Nanobody changes at an acidic patch of a bacterial DUF4160 protein

A lone arginine stands among glutamates and hydrophobic side chains on a mostly helical patch of the target, a bacterial DUF4160 domain-containing protein. The binder is a nanobody, and each step applies one or more changes to the current lead, the best design so far. All structures and outcomes here are computed predictions, and none comes from an experiment.

The target sequence is: MTRLHHNRNWKIEVFGREHGIPHFHLRWPDGRASIAIETLEVIIGNPPTIIIAEAREWAEINRERLWSAWHELNRR

The starting nanobody is: QVQLQESGGGLVQPGGSLRLSCAASGTIDDTFFMGWYRQAPGKERELVASINPYGETNYAESVEGRFTISRDNVKNTLYLQMNSLKPEDTAMYYCRDFITMSWGQGTQVTVSS

Folding the sequences together gives this model.
């Protein structure tokens, strides 16, 4: 697991040995979600509106870091 | 649920300026979180600038100091002031709502002599 970003309200993490399409995990105090790296659509979870929008902005700015972390942790 | 319409594109000489507008309509939330993207021929769409509900802005390195994003919450309109335009700024420009993931139709900016 690599924590790519965090603040007081939410965190972005990428895990190894994952199944399915490339994704990251979005965590906040009351829950978590899985977000597709390519489309930024919510796969699993129900993140608050502002939290998912902030995470999407971060993800667009940091696309290369997200893809690098996914490939590093999920390579064969 | 939100509809976005860009305007203000055109042909301009290097060093010139343009102001893009993006009118938002439909189901509009007061949590207005939007950005401008651009796509040059043969390239992927890239984020150029964004503005969050608190008025905080982010810019791509390639445009920082030259472009200014802003919004008018009364008119539900997003703006991009583009100064010191360069040929490499030539692209189709799109606005996007980060809450609904909606895109506008785009407006062309062409910078050439």
């Amino acid at each position: 697991m690599t924590r790519l970003h965090h603040n007081r309200n939410w965190k972005i993490e990428v895990f190894g040995r994952e199944h399915g399409i490339p994704h990251f995990h979005l965590r906040w105090p009351d829950g978590r979600a899985s977000i597709a790296i390519e489309t930024l659509e919510v796969i699993i979870g129900n993140p608050p509106t502002i939290i998912i929008a902030e995470a999407r902005e971060w993800a667009e700015i940091n696309r290369e870091r997200l893809w690098s972390a996914w490939h590093e942790l999920n390579r064969r | 649920q939100v509809q976005l319409q860009e305007s203000g594109g055109g042909l301009v000489q290097p060093g010139g300026s343009l102001r893009l507008s993006c009118a938002a309509s439909g189901t509009i939330d007061d949590t207005f979180f939007m950005g401008w993207y651009r796509q040059a021929p043969g390239k992927e769409r890239e984020l150029v600038a964004s503005i969050n509900p608190y008025g905080e802005t982010n810019y791509a390195e390639s445009v920082e100091g030259r472009f200014t994003i802003s919004r008018d919450n009364v008119k539900n309109t997003l703006y991009l002031q583009m100064n010191s335009l360069k040929p490499e700024d030539t692209a189709m420009y799109y606005c996007r709502d980060f809450i609904t993931m909606s895109w506008g139709q785009g407006t062309q900016v062409t910078v050439s002599s």

Residues are numbered sequentially along each chain, with no antibody scheme. The starting design has no reliably predicted position on the target, so its contacts are unknown.

What does p.Met101Gln do in CDR3? It replaces a methionine of unknown contacts with a polar side chain of similar length. The variant ranks about the same, and the starting design remains the current lead. Binder Gln101 forms a hydrogen bond with target Arg56, which evidently brings no net advantage.

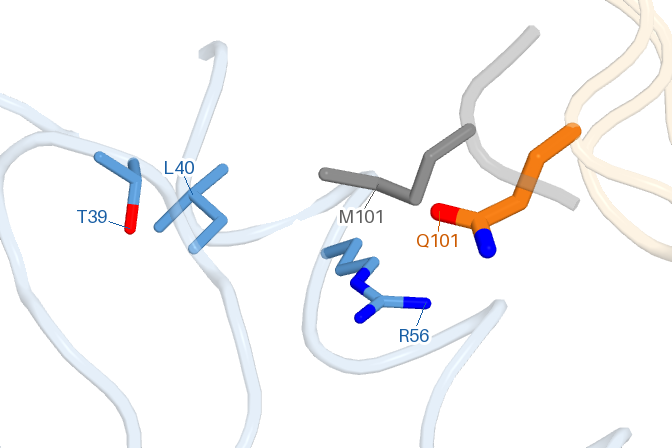
The change p.Met101Gln is shown with the old side chain in gray, the new one in orange, and target Thr39, Leu40 and Arg56 in blue. The close-ups each come from a single predicted structure, whose polar contacts are dashed; some don't hold up in repeat predictions, and the text doesn't count them.

How does p.Phe33Ser + p.Asn58Val fare? This step removes an aromatic ring from CDR1 and an amide from CDR2, neither with known partners. The pair is predicted to impair binding and is dropped. The variant cannot be placed with confidence, and this step cannot separate the two effects.

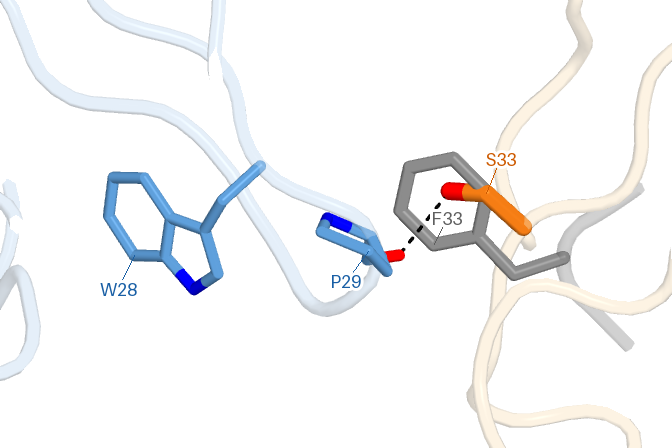
The change p.Phe33Ser appears near target Trp28 and Pro29, with the old binder laid onto the new pose.

What about p.Phe33Ser alone? With binder Asn58 left in place, the change still ranks worse than the start. The pose stays uncertain, but losing the ring is enough to do harm, perhaps because serine offers so little surface to bury.

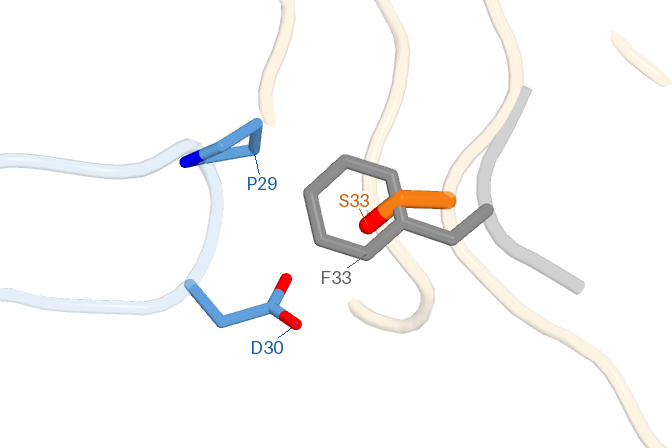
The change p.Phe33Ser appears near target Pro29 and Asp30, with the old binder superposed on the new pose.

What follows from p.Phe33Trp + p.Phe98Leu? The CDR1 ring grows, while a CDR3 ring, also without known partners, becomes aliphatic. The combination is computed to be unfavorable and is set aside. No dependable contacts emerge, and neither change can be singled out.

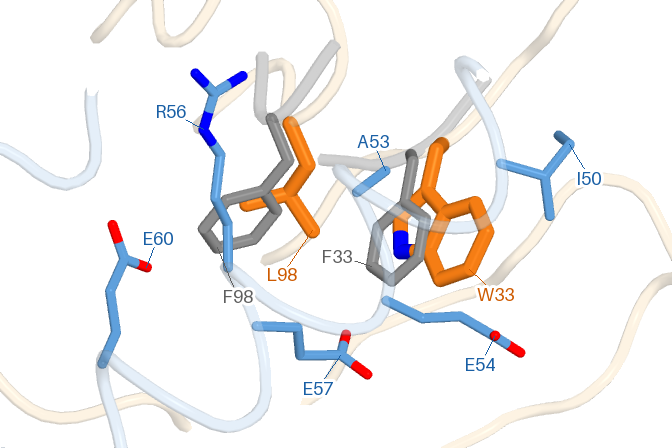
The changes p.Phe33Trp + p.Phe98Leu are drawn with target Ile50, Ala53, Glu54, Arg56, Glu57 and Glu60.

How does p.Tyr54Arg affect CDR2? It trades an aromatic side chain of unknown contacts for a flexible, positively charged one. The variant ranks worse and is not kept. Its placement is unresolved, though the result suggests that adding positive charge against an acidic patch is not enough in itself.

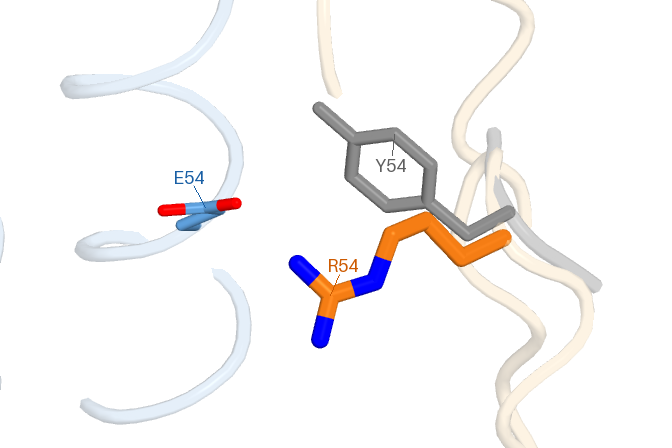
The change p.Tyr54Arg is shown beside target Glu54.

What happens with p.Ser50Tyr? A small CDR2 serine, its partners unknown, gives way to a large ring that also carries a hydroxyl. This is predicted to impair binding, so the start remains the current lead. Crowding is a possible cause, but there is no trustworthy pose to confirm it.

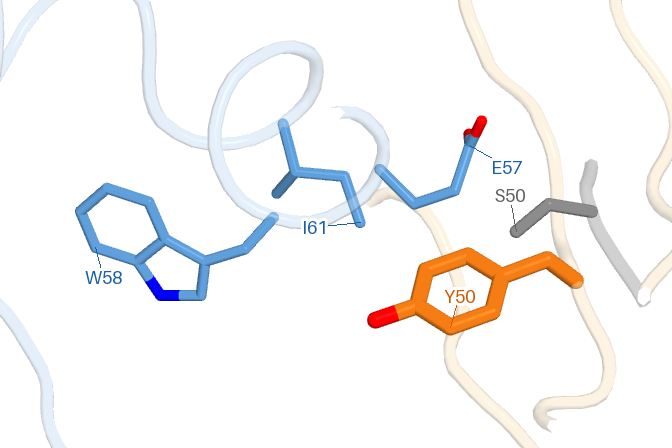
The change p.Ser50Tyr is shown with target Glu57, Trp58 and Ile61.

What comes of p.Asp29Ser + p.Ser50His? This step removes a negative charge from CDR1 and puts an imidazole in CDR2, again at positions without established contacts. The pair is predicted to improve binding and becomes the current lead.

The complex now has a pose that can be read. Binder His50 hydrogen-bonds to target Glu57 and rests against both that residue and target Ile61, while binder Ser29 makes no lasting contact. The histidine's contacts could explain the gain, but so could removing an aspartate that an acidic surface may repel from a distance. Neither change can take the credit alone.

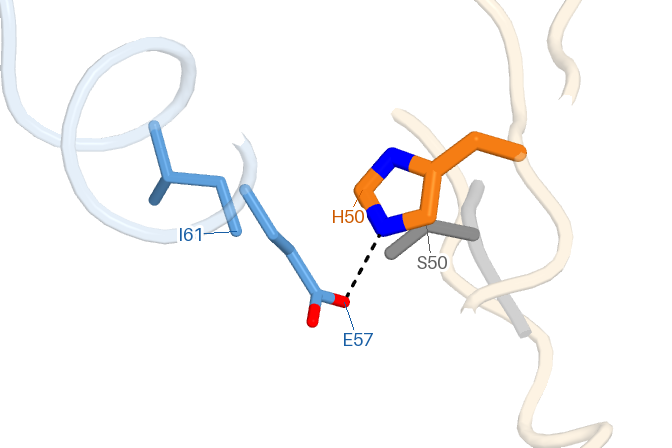
The change p.Ser50His is drawn with target Glu57 and Ile61.

What is the effect of p.Thr31Asn? In the current lead, this CDR1 threonine only grazes target Thr49 and Ile50. The variant ranks far worse and is discarded. It no longer settles into a reliable pose, a loss that such light contacts do not explain. The branched threonine may help to shape its own loop.

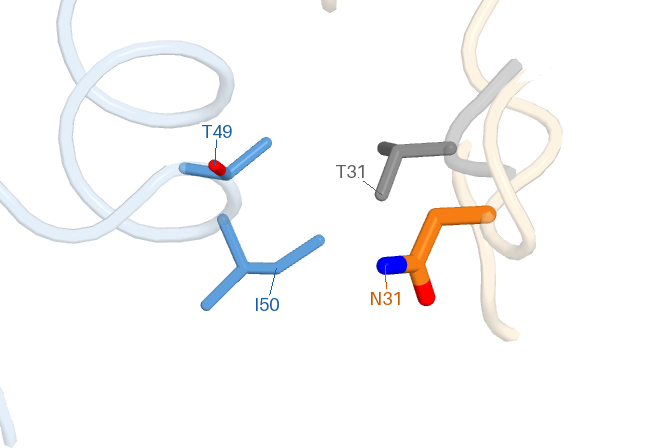
The change p.Thr31Asn is shown near target Thr49 and Ile50.

How does the design respond to p.Tyr54Phe? Binder Tyr54 lies against target Ile50 and Glu54 and forms a hydrogen bond with that glutamate. The change is computed to be strongly unfavorable, and tyrosine stays. The variant's placement becomes uncertain. Since phenylalanine lacks only the hydroxyl, a good donor for a carboxylate, that bond probably helps to hold this lead in position.

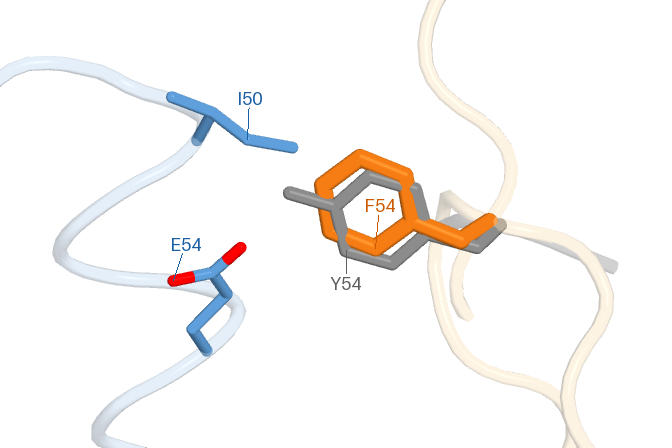
The change p.Tyr54Phe is drawn with target Ile50 and Glu54.

What does p.Met101Trp do? In the current lead, binder Met101 sits against target Leu40 and Arg56. The change is computed to be favorable and is carried forward.

Binder Trp101 keeps both partners and adds a hydrogen bond to the backbone of target Thr39. An indole plausibly suits this spot because its broad face can cover leucine and arginine while its NH serves as a donor, whereas the earlier glutamine offers hydrogen bonding without such a face. The rest of the interface shifts too. Binder Phe33 gains contact with target Glu54, and binder Phe98 with target Glu57. Binder Pro53 and Tyr54 both let go of target Ile50, and the tyrosine loses its hydrogen bond to target Glu54.

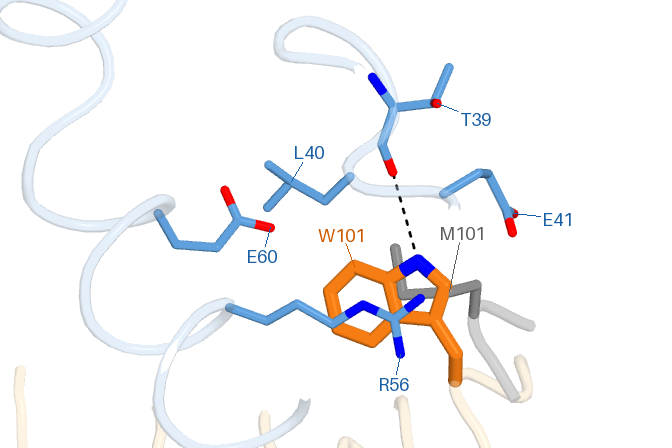
The change p.Met101Trp is shown among target Thr39, Leu40, Glu41, Arg56 and Glu60.

Where does p.Ile99Tyr + p.Trp101Gln leave the design? In CDR3, binder Ile99 touches target Thr49, while binder Trp101 covers target Leu40 and Arg56 and bonds to the backbone of target Thr39. The pair is predicted to impair binding greatly and is dropped. No dependable pose remains. Loss of the indole, crowding by the tyrosine, or both could be responsible.

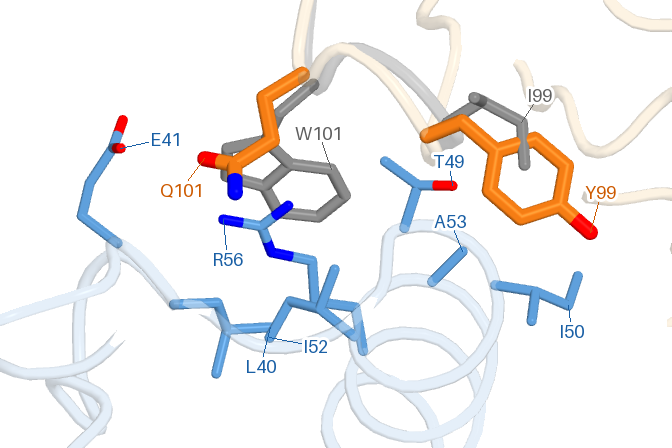
The changes p.Ile99Tyr + p.Trp101Gln appear with target residues including Leu40, Thr49, Ile50 and Arg56, with the variant laid onto the earlier design's pose.

What about p.Asn58Leu? This CDR2 asparagine leans on target Ile61, and leucine is a hydrophobic replacement of similar size. The variant ranks far worse, so asparagine stays. Binder Leu58 still meets target Ile61, and the contacts therefore do not explain the drop. A polar amide may be better tolerated so close to the target's glutamates.

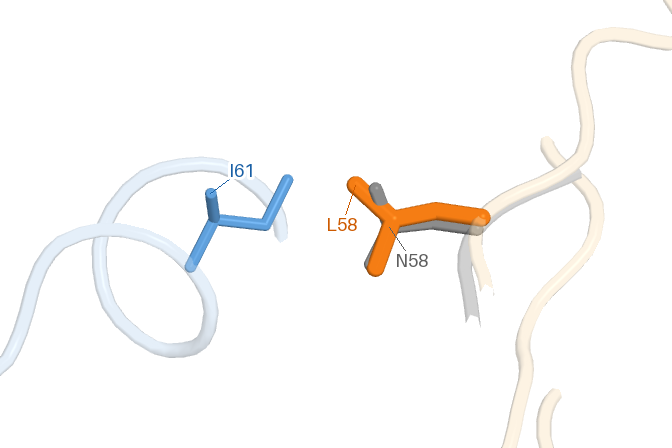
The change p.Asn58Leu is shown beside target Ile61.

How does p.Phe33Tyr + p.Trp101Leu compare? Binder Phe33 lies across target Ala53, Glu54 and Glu57, and binder Trp101 engages target Thr39, Leu40 and Arg56. The step is computed to be strongly unfavorable, and the current lead stands. The variant cannot be placed reliably. An added hydroxyl may fit poorly against the helix, and leucine has neither the indole's breadth nor its donor, but the two effects are not separated.

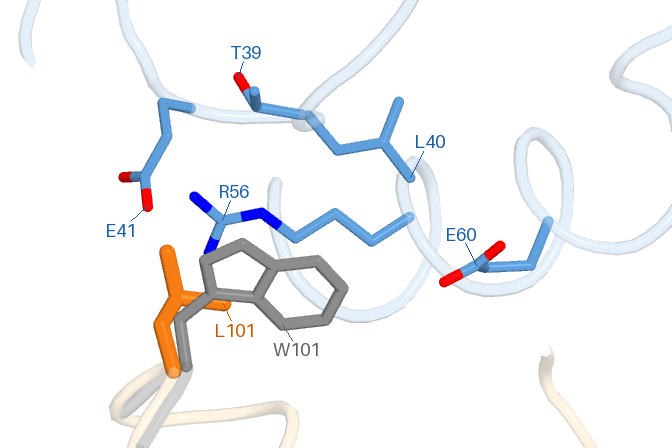
The change p.Trp101Leu appears with target Thr39, Leu40, Glu41, Arg56 and Glu60, with the variant superposed on the earlier design's pose.

What does p.Tyr54Phe do now that the binder carries Trp101? In this lead, binder Tyr54 only brushes target Glu54. The variant ranks worse and is not kept, though the penalty is smaller than before. Binder Phe54 has no persistent target contact, and binder Trp101 loses its hydrogen bond to the backbone of target Thr39. The milder cost fits a hydroxyl that is no longer bonded to the target but may still influence how the nanobody sits.

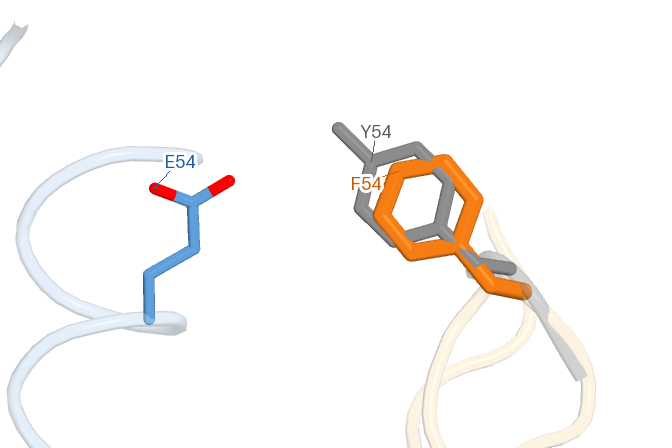
The change p.Tyr54Phe is drawn beside target Glu54.

What results from p.Arg96Lys? This CDR3 arginine makes only glancing contact with target Glu41, and lysine preserves its charge. The change is predicted to impair binding severely and is discarded. The pose becomes uncertain, which that faint contact does not account for. Arginine's reach or its flat guanidinium group may support the conformation of CDR3.

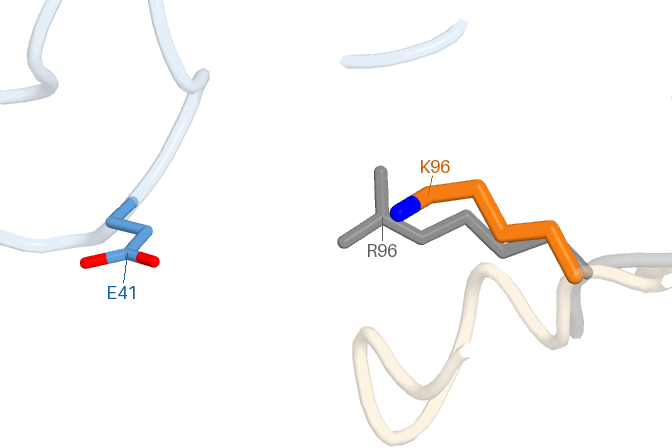
The change p.Arg96Lys is shown near target Glu41.

How does p.Phe33Ile fare? The binder ring that spans target Ala53, Glu54 and Glu57 becomes a branched aliphatic side chain. This is computed to be unfavorable, and phenylalanine stays.

Binder Ile33 touches the same residues. Binder Phe98 even gains contact with target Ala53 and Glu60, along with a backbone hydrogen bond to target Arg56, so more contacts need not mean a better design. With serine also ranking worse at this position, the likely preference is for the size and flat shape of a phenyl ring.

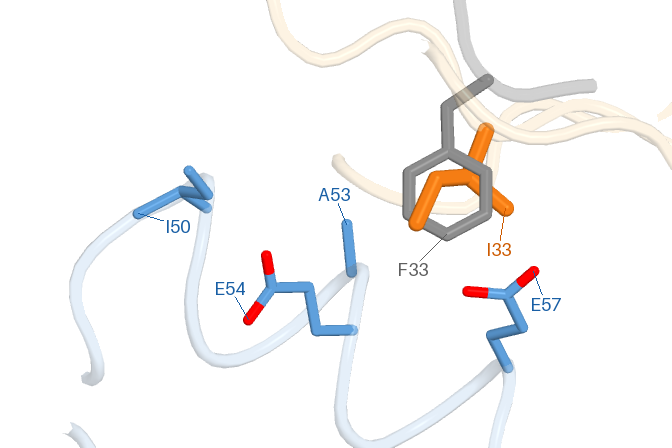
The change p.Phe33Ile is drawn with target Ile50, Ala53, Glu54 and Glu57.

What happens with p.His50Ser? Binder His50 hydrogen-bonds to target Glu57 and presses on target Glu57 and Ile61, and the change restores the starting residue. The variant ranks far better and becomes the current lead.

Binder Ser50 keeps the hydrogen bond and the contact with target Glu57 but does not reach target Ile61. Binder Asn58 gains a hydrogen bond to target Glu57 as binder Asn52 loses one. Binder Phe33 and Pro53 pick up target Ile50, while binder Trp101 gives up its bond to the backbone of target Thr39. A small donor probably lets the neighboring residues settle against the helix, which would also fit the poor result for tyrosine here. The earlier paired gain may thus owe more to p.Asp29Ser than to histidine, although that change is never tested alone.

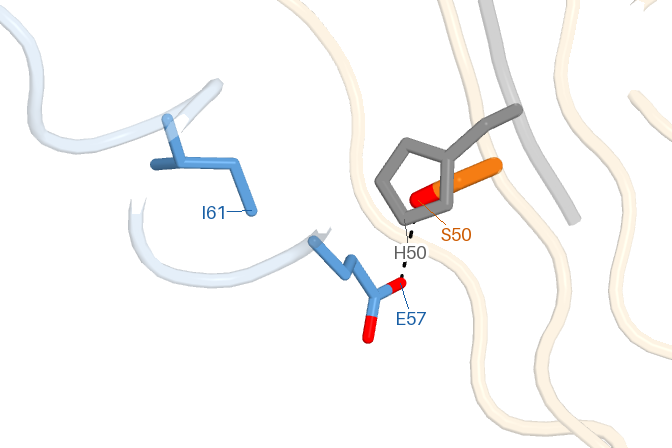
The change p.His50Ser is shown with target Glu57 and Ile61.

This last lead is the best design overall. It differs from the start by p.Asp29Ser + p.Met101Trp, ranks far better, and has a confidently predicted interface.

Its sequence is: QVQLQESGGGLVQPGGSLRLSCAASGTISDTFFMGWYRQAPGKERELVASINPYGETNYAESVEGRFTISRDNVKNTLYLQMNSLKPEDTAMYYCRDFITWSWGQGTQVTVSS

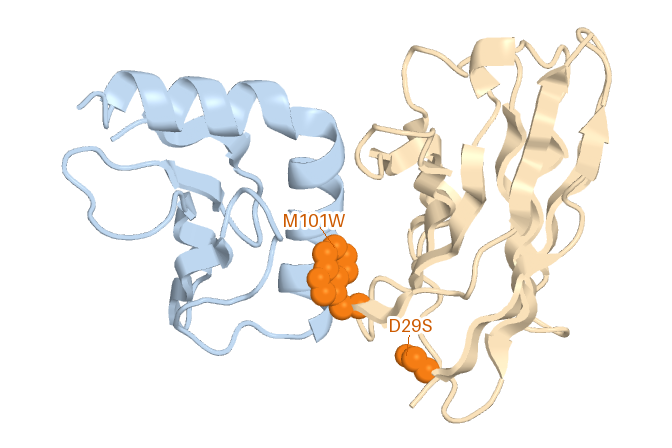
The whole final complex shows the target in pale blue and the binder in pale orange, with the side chains from p.Asp29Ser + p.Met101Trp as orange spheres.

What does this target want from a binder? The predictions favor hydrophobic and aromatic cover along its helix. Binder Phe33 spans target Ile50, Ala53, Glu54 and Glu57, and binder Phe98 meets target Ala53 and Glu57. Binder Pro53 and Ile99 rest on target Ile50 and Thr49, respectively. At binder position 101, a broad tryptophan ring is favored over target Leu40 and Arg56.

For the glutamates, the predictions favor neutral hydrogen-bond donors. The binder's small Ser50 and its Asn58 both bond to target Glu57, with the asparagine also touching target Ile61. In the binder framework, Tyr37 bonds to target Glu60 and Leu47 lies against it, though neither position is varied.

The predictions argue against bulk at binder position 50, leucine at 58, and giving up the phenyl ring at 33. They also favor keeping binder Thr31, Tyr54 and Arg96, where even conservative changes are computed to be unfavorable despite little direct contact with the target.